Student: The target is a DUF2059 domain-containing protein from Brevundimonas, and its site spans several helices.

Target sequence: MEALITAQLNQLEGSGQHRREADWMRANAPRMLTAMTERMLADLAPRYAAIYTTEELEAQIAFFDSPIGRRISTKSVQLGMASQEVMTDSLQSFVTELATKYCAQFDCEANAGQAAAKPQRR

Starting minibinder, 86 residues: DEEFEELVEFLKKKDPSGPAVAALKIFAEQRKKVDEDDDDDDLPPEEKAEKLAKKAILRGNPYAAIPALRRAFSLASLAIARARSS

A model of the two together, with the target as the first chain:
């Protein structure tokens, strides 16, 4: 995130015109992310407490404080990143296949008016 | 902590722009803060339950929060770029 924002700012800073903006982001974005994180936890914690009993929460804490639990927790972040990528790719593939088959059946060129969007038949 | 450093290196490869690493560090700081807050005995029962829930969240399910925060920063970057193009 911050590197992506910085890369866009650096492209605009070819002459140094946006150095002040990049400095502002570097100085302020971490604090804003911290505040957002604290708010998310404050909002989520009551929901967790309403769903799980105290005994269940204590069991979760004890498990994740164990050596194998710490490894599982660490790997759950890695899996979350991979799962998000897989779901995004799968959704994109589904949408592409659906659109391709739909347009093969219903000739989307007449509806969209784009000759370049439809392969020329030979 | 070797596990933490391995995770940092993984996230640097997956998210070279940096928001996932930043989010991980912020969650680690929050976990440390909640764990170091020492007197559960003085809190009302409802607040004790919420503090316990924060401890569980910060240990067990950070993967949902970290990808979401990365996506939020991507949206913020796009919003800034669109504002500059105006």
């Amino acid at each position: 995130m911050e590197a992506l924002i910085t890369a866009q700012l650096n492209q605009l800073e070819g002459s140094g015109q946006h150095r002040r903006e990049a400095d502002w982001m570097r100085a302020n974005a971490p604090r804003m992310l911290t505040a957002m994180t604290e708010r998310m936890l404050a909002d989520l914690a009551p929901r967790y407490a309403a769903i799980y009993t105290t005994e269940e929460l204590e069991a979760q804490i004890a498990f994740f404080d164990s050596p194998i639990g710490r490894r599982i927790s660490t790997k759950s972040v890695q899996l979350g990143m991979a799962s998000q990528e897989v779901m995004t790719d799968s959704l994109q593939s589904f949408v592409t296949e659906l659109a391709t088959k739909y347009c093969a059946q219903f000739d989307c060129e007449a509806n969209a008016g784009q000759a370049a969007a439809k392969p020329q038949r030979r | 902590d070797e596990e933490f450093e391995e995770l940092v290196e993984f996230l640097k490869k997956k998210d070279p722009s940096g928001p996932a690493v930043a989010a991980l560090k912020i969650f680690a700081e929050q976990r440390k803060k909640v764990d170091e807050d020492d007197d559960d005995d003085d809190l009302p029962p409802e607040e004790k339950a919420e503090k316990l829930a924060k401890k569980a969240i910060l240990r067990g399910n950070p993967y949902a929060a970290i990808p979401a925060l990365r996506r939020a920063f991507s949206l913020a970057s796009l919003a800034i770029a669109r504002a500059r193009s105006s």

How are the designs compared?

Tutor: Each mutates the incumbent, the best design so far, and replaces it only by doing better. All structures and effects on binding are computed, not measured. Mutated residues are the binder's, and their contact partners the target's.

Student: Gly18 grazes target Met1 and Ala3, Ile26 contacts Leu33, Thr34 and Thr37, and Phe27 contacts Thr37. Is predicted binding enhanced by Gly18→Ala, Ile26→Thr and Phe27→Pro?

Tutor: No, predicted binding is greatly diminished, and no reliable complex emerges. Proline may disrupt the binder's second helix, while threonine offers less hydrophobic surface.

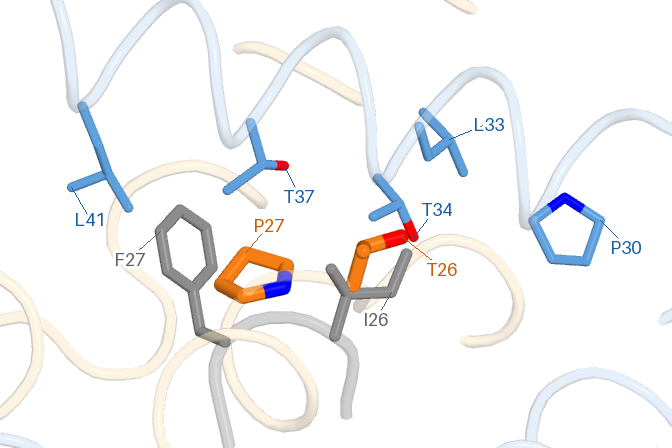
Ile26→Thr and Phe27→Pro near target Leu33, Thr34 and Thr37, with old side chains gray, new ones orange and target residues blue. Throughout, dashed lines are the polar contacts of just the one model drawn; the text goes by what most predictions agree on, which may be fewer bonds.

Student: Phe10 rests on target Gln78, Pro16 has no stable partner, and Ile26 reaches Thr37. Do Phe10→Met, Pro16→Leu and Ile26→Leu lose or gain modelled affinity?

Tutor: The design loses predicted affinity. Met10 keeps Gln78 and Leu16 finds Met81, but Leu26 misses Thr37 and binder Pro67 leaves Met81. The new packing perhaps fails to offset those losses.

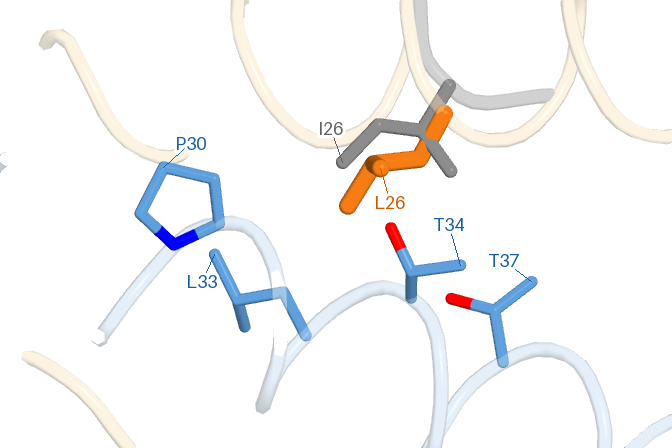
Ile26→Leu near target Leu33, Thr34 and Thr37.

Student: Glu3 forms a salt bridge with target Arg70, Phe10 contacts Gln78, and Lys54 contacts Leu41 and Ala45. Is weaker binding expected from Glu3→Arg, Phe10→Gln and Lys54→Met?

Tutor: Yes, weaker binding is predicted. Met54 keeps both partners, but Arg3 and Gln10 disengage. Placing a positive charge near target Arg70 probably loosens the binder's first helix.

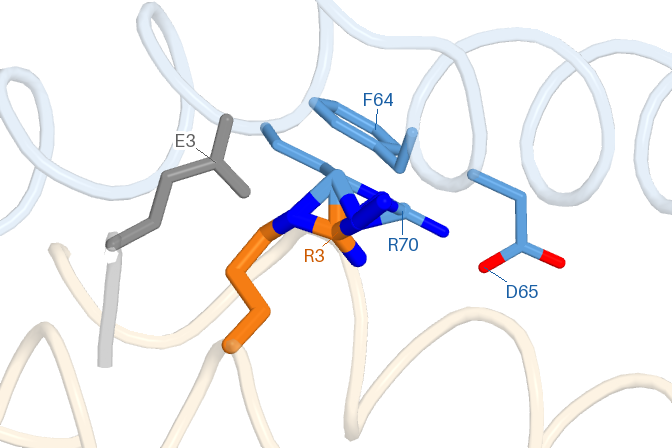
Glu3→Arg near target Asp65 and Arg70, with the old binder overlaid on the new pose.

Student: Evaluate Leu7→His, Arg59→Tyr and Phe73→Met. Leu7 touches target Thr74 and Val77, Arg59 pairs with Asp65, and Phe73 meets Met1 and Leu33.

Tutor: The design probably underperforms the incumbent. Tyr59 retains its packing but cannot form the salt bridge, His7 loses Val77, and Met73 shifts to Leu4. Both charge pairing and hydrophobic coverage seem to suffer.

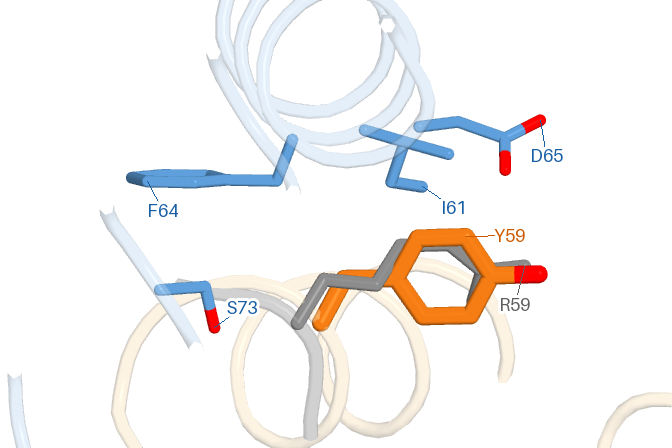
Arg59→Tyr near target Ile61, Phe64 and Asp65.

Student: Leu11 contacts target Met81, Ala22 skims Leu33, and Glu50 contacts Pro46. Verdict on Leu11→Lys, Ala22→Val and Glu50→Lys?

Tutor: Detrimental, by prediction. Val22 reaches Met1 and Lys50 keeps Pro46, but Lys11 almost leaves Met81, plausibly because a charge suits that nonpolar neighbor poorly.

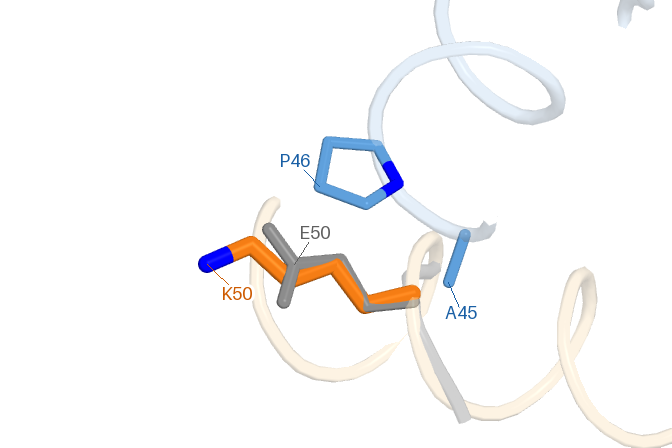
Glu50→Lys near target Ala45 and Pro46.

Student: Gln30 hydrogen-bonds to target Glu38, binder Ala49 grazes Leu57, and Ala53 sits against target Ala45 and Ala49. Do Gln30→Arg, Ala49→Ile and Ala53→Met enhance predicted binding?

Tutor: No, modelled binding is sharply diminished, with no dependable bound arrangement. Enlarging two alanines may crowd a close approach between helices.

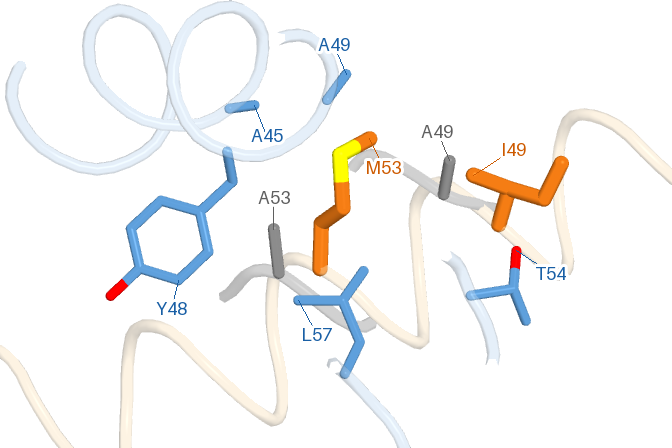
Ala53→Met and Ala49→Ile near target Ala45, Tyr48, Ala49 and Leu57.

Student: Lys55 contacts target Ile61, Leu58 contacts Leu41, and Arg84 bonds with His18 and Glu21. Is computed affinity lost or gained with Lys55→Asn, Leu58→Ala and Arg84→Glu?

Tutor: A large loss is predicted, and the binder's placement becomes uncertain. Alanine may leave target Leu41 uncovered, and glutamate could repel Glu21.

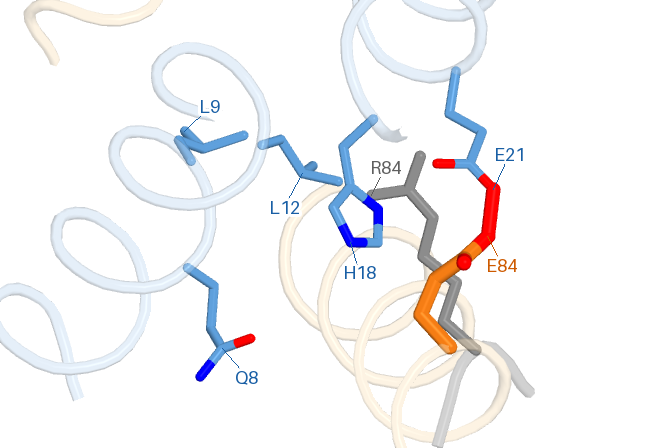
Arg84→Glu near target Leu12, His18 and Glu21.

Student: Leu7 touches target Val77, Ala53 touches Ala45, Arg71 brushes Gln84, and Phe73 meets Leu33. Are Leu7→Lys, Ala53→Tyr, Arg71→Gln and Phe73→Lys expected to weaken binding?

Tutor: Yes, much weaker binding is predicted. There is no trustworthy pose to inspect, but two charges at hydrophobic contacts and a bulky ring at 53 are plausible causes.

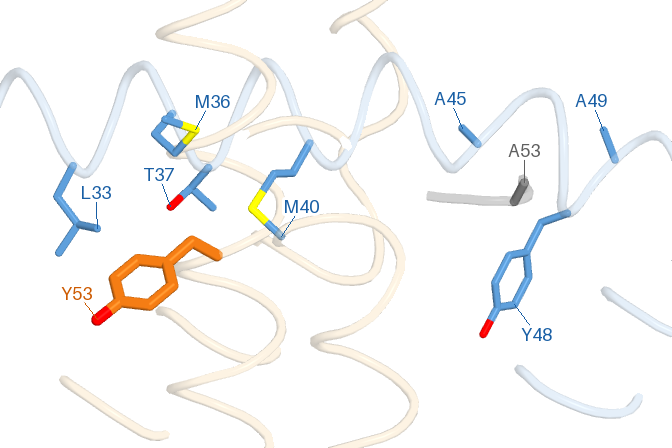
Ala53→Tyr near target Ala45, Tyr48 and Ala49, with the variant overlaid on the earlier pose.

Student: Evaluate Phe10→Trp, Gln30→Val, Tyr63→Gly and Ala81→Gly. Phe10 contacts target Gln78, Gln30 bonds to Glu38, Tyr63 covers Ser76 and Val77, and Ala81 grazes Gln8.

Tutor: This probably outperforms the incumbent, so all four carry forward. Trp10 spans Gln78 and Met81, and Val30 trades the hydrogen bond for packing against Thr37 and Glu38. Both glycines make little contact. Broader nonpolar packing at 10 and 30 may help, though no mutation is isolated.

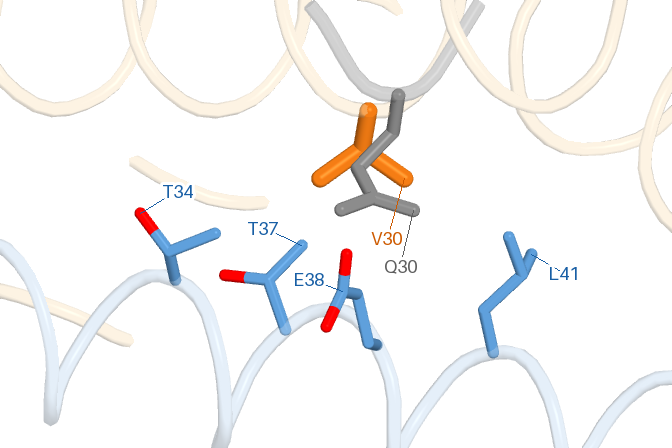
Gln30→Val near target Thr37 and Glu38.

Student: Ala56 skims target Leu57 and Ile61, Pro62 contacts Ser73 and Val77, Gly63 brushes Val77, and Phe73 now touches Leu4, Gln8, Met25 and Leu33. Verdict on Ala56→Asn, Pro62→Lys, Gly63→Glu and Phe73→Leu?

Tutor: Predicted to be detrimental. Asn56 gains hydrogen bonds to Gln60 and the Leu57 backbone, and Glu63 meets Ser76 and Leu79. However, Lys62 loses Ser73 and Leu73 keeps only Leu33, so lost packing may outweigh the new bonds.

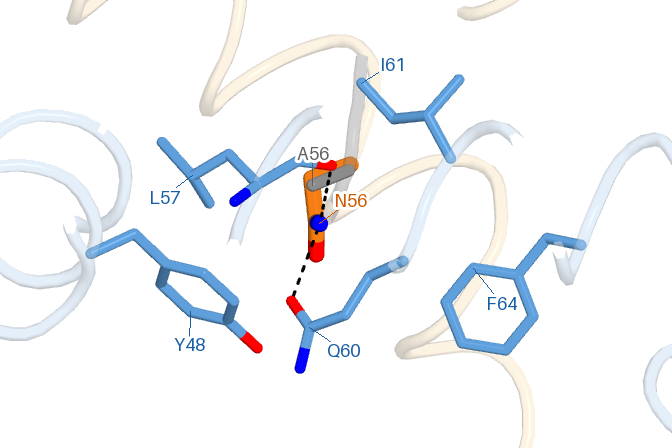
Ala56→Asn near target Leu57, Gln60 and Ile61.

Student: Ala20 contacts target Met81, Ala53 contacts Ala45 and Tyr48, and Arg84 pairs with Glu21. Is predicted binding enhanced by Ala20→Ile, Ala53→Met and Arg84→Gln?

Tutor: No, computed binding is greatly diminished. Ile20 keeps Met81 and Met53 adds target Ala49, but Gln84 lacks the salt bridge and binder Leu11 leaves Met81. The larger side chains may displace their neighbors.

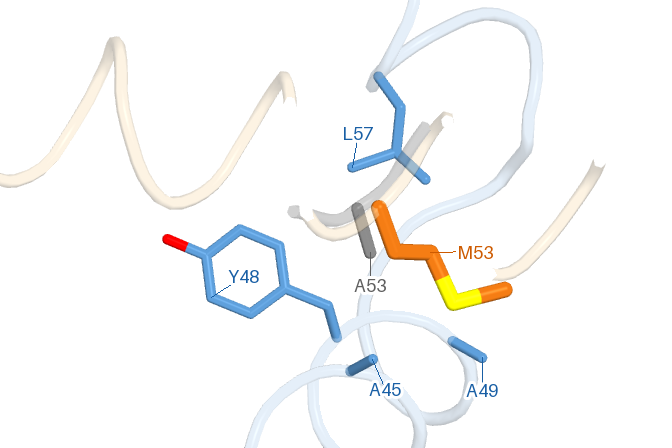
Ala53→Met near target Ala45, Tyr48 and Ala49.

Student: Phe4 has no regular partner, Ile26 contacts target Leu33 and Thr34, and Ala68 hardly reaches Met40. Do Phe4→Tyr, Ile26→Val and Ala68→Met lose or gain modelled affinity?

Tutor: The design gains predicted affinity and becomes the incumbent. Tyr4 remains unengaged, Val26 keeps both partners, and Met68 settles against Met40. Methionine's flexible, nonpolar chain plausibly fills space that alanine leaves empty.

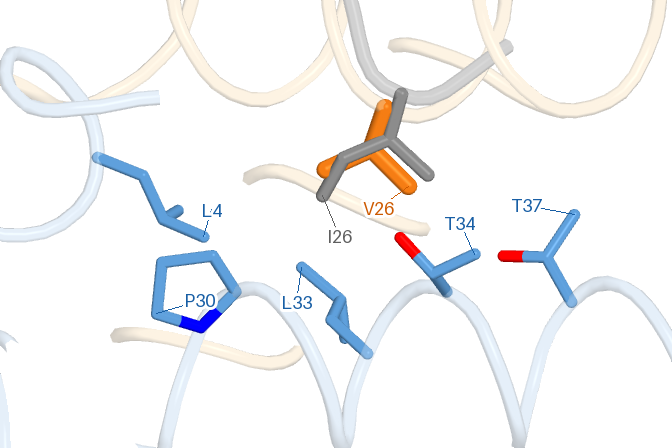
Ile26→Val near target Leu33 and Thr34.

Student: Glu3 now rests on target Thr74, Ile80 contacts Met25, and Arg84 pairs with Glu21. Is weaker binding expected from Glu3→Tyr, Ile80→Leu and Arg84→Pro?

Tutor: No, comparable binding is predicted, and the incumbent stays. Leu80 and Pro84 disengage, while Tyr3 meets target Arg71 and binder Asp1 pairs with target Arg70, perhaps compensating.

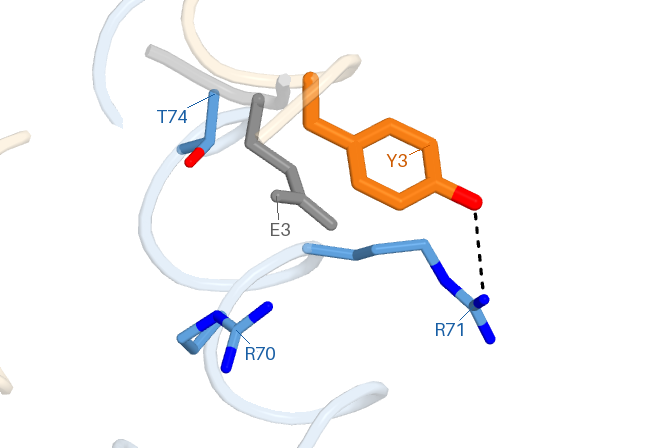
Glu3→Tyr near target Arg70, Arg71 and Thr74.

Student: Evaluate Glu3→Tyr with Ala65→Ile and Ser77→Ala. Glu3 touches target Thr74, Ala65 lacks a steady partner, and Ser77 hydrogen-bonds to Gln8.

Tutor: It probably matches the incumbent, so it is not adopted. Tyr3 hydrogen-bonds to target Arg71 and Ile65 reaches Met40, but Ala77 cannot keep the Gln8 bond. These effects may cancel.

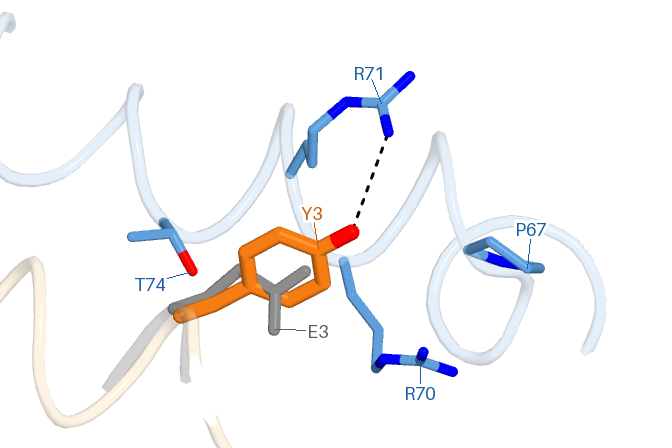
Glu3→Tyr near target Pro67, Arg70, Arg71 and Thr74.

Student: Ala22 currently contacts target Met1, Phe73 contacts Leu4, and Ile80 contacts Met25. Verdict on Ala22→Val, Phe73→Tyr and Ile80→Leu?

Tutor: Beneficial in the predictions, and all three are kept. Val22 meets Pro30, Tyr73 covers Met25, Ala29 and Leu33, and Leu80 lies against Glu21, Trp24 and Met25. Fuller coverage of this largely hydrophobic patch likely helps. Val22 and Leu80 also appear in unimproved designs, so context seems to matter.

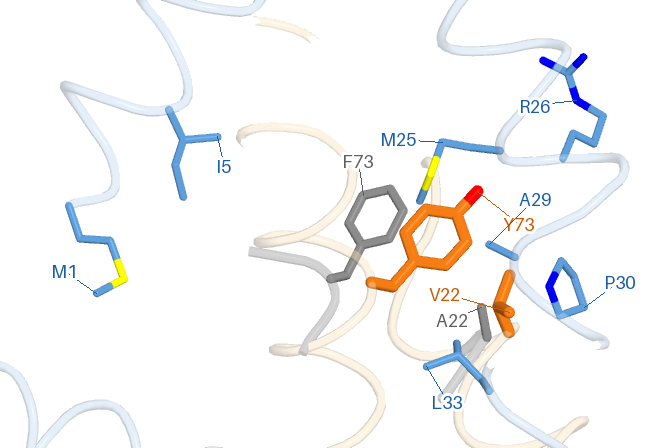
Phe73→Tyr and Ala22→Val near target Met25, Ala29, Pro30 and Leu33.

Student: Arg59 contacts target Ile61 and Phe64 and pairs with Asp65, Gly63 has a backbone hydrogen bond with Ser76, and Leu69 touches Leu33. Do Arg59→Asn, Gly63→Ser and Leu69→Trp enhance predicted binding?

Tutor: No, expected binding is much diminished. Asn59 loses Ile61 and exchanges the salt bridge for a hydrogen bond, Ser63 loses the Ser76 bond, and Trp69 moves to Met36 and Thr37. Asparagine may lack the necessary reach and charge.

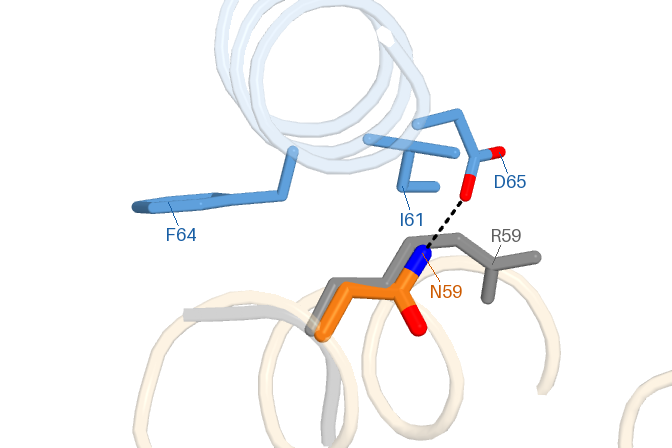
Arg59→Asn near target Ile61, Phe64 and Asp65.

Student: Glu3 again pairs with target Arg70, Trp10 covers Gln78 and Met81, and Leu80 covers Glu21, Trp24 and Met25. Is computed affinity lost or gained with Glu3→Ala, Trp10→Tyr and Leu80→Arg?

Tutor: Predicted affinity falls steeply. Tyr10 keeps both partners, but Ala3 loses the salt bridge and Arg80 abandons its patch for His18. Arginine probably suits those nonpolar side chains less well than leucine.

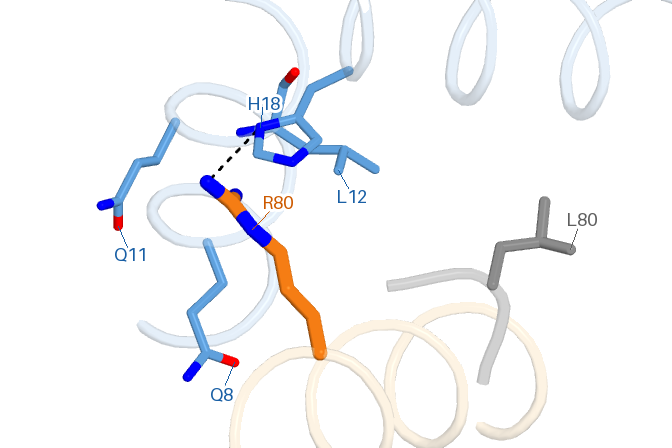
Leu80→Arg near target Leu12 and His18, with the old binder overlaid on the new pose.

Student: Asn61 hydrogen-bonds to target Tyr48, Leu78 has no lasting contact, and Arg84 now touches Gln17. Would Asn61→Gln, Leu78→Ala and Arg84→Ala be expected to weaken binding?

Tutor: No, comparable binding is predicted, and the incumbent stands. Gln61 preserves the Tyr48 bond and Ala84 makes a backbone hydrogen bond with Gln17, suggesting that arginine is dispensable here.

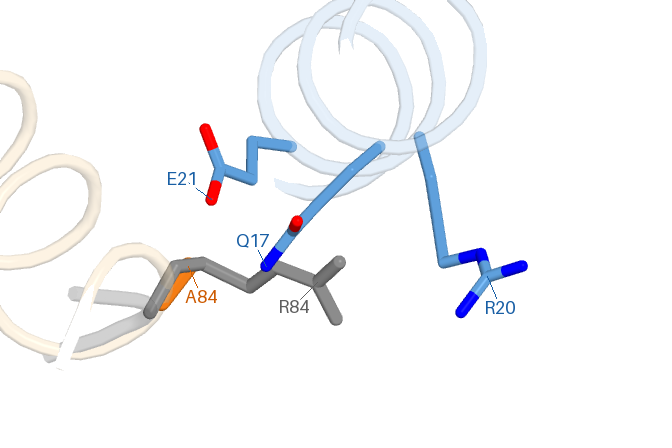
Arg84→Ala near target Gln17, Arg20 and Glu21.

Student: Which design is best overall?

Tutor: This one, predicted to be far better than the start: DEEYEELVEWLKKKDPSGPAVVALKVFAEVRKKVDEDDDDDDLPPEEKAEKLAKKAILRGNPGAAIPMLRRAYSLASLALGRARSS

It carries Phe10→Trp, Gln30→Val, Tyr63→Gly and Ala81→Gly, then Phe4→Tyr, Ile26→Val and Ala68→Met, then Ala22→Val, Phe73→Tyr and Ile80→Leu.

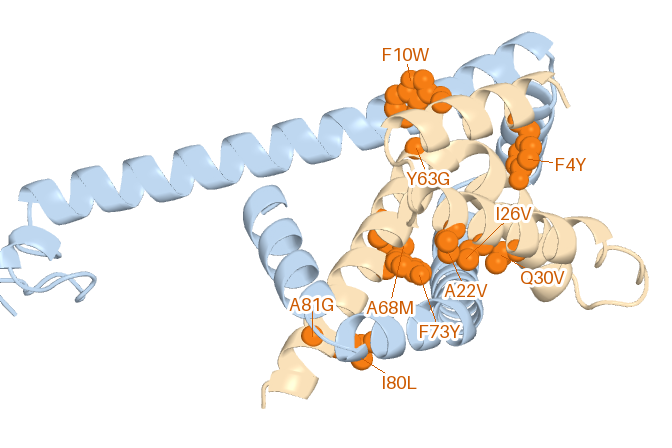
The final complex, with the target pale blue, the binder pale orange and side chains differing from the start as orange spheres.

Student: What does this target want from a binder?

Tutor: The predictions favor an extended, mostly hydrophobic face on the binder's third helix. Leu52, Ile57 and Leu58 cover the target between Leu41 and Ile61, Met68 meets Met40, and Tyr73 and Leu80 gather around Met25. The other helices supply Leu7 against Val77, aromatic Trp10 against Met81, and compact valines at 22, 26 and 30 along target Pro30 to Glu38.

They also favor a long, positive side chain at binder 59 facing Asp65, while an amide at 61 can bond to Tyr48. Binder positions 3 and 84 tolerate some substitutions, but designs reversing either charge fare worse. The predictions disfavor bulk at 53, proline at 27, and charges replacing hydrophobic residues at 7, 11, 73 or 80. Because the mutations come in groups, each single-position preference remains an inference.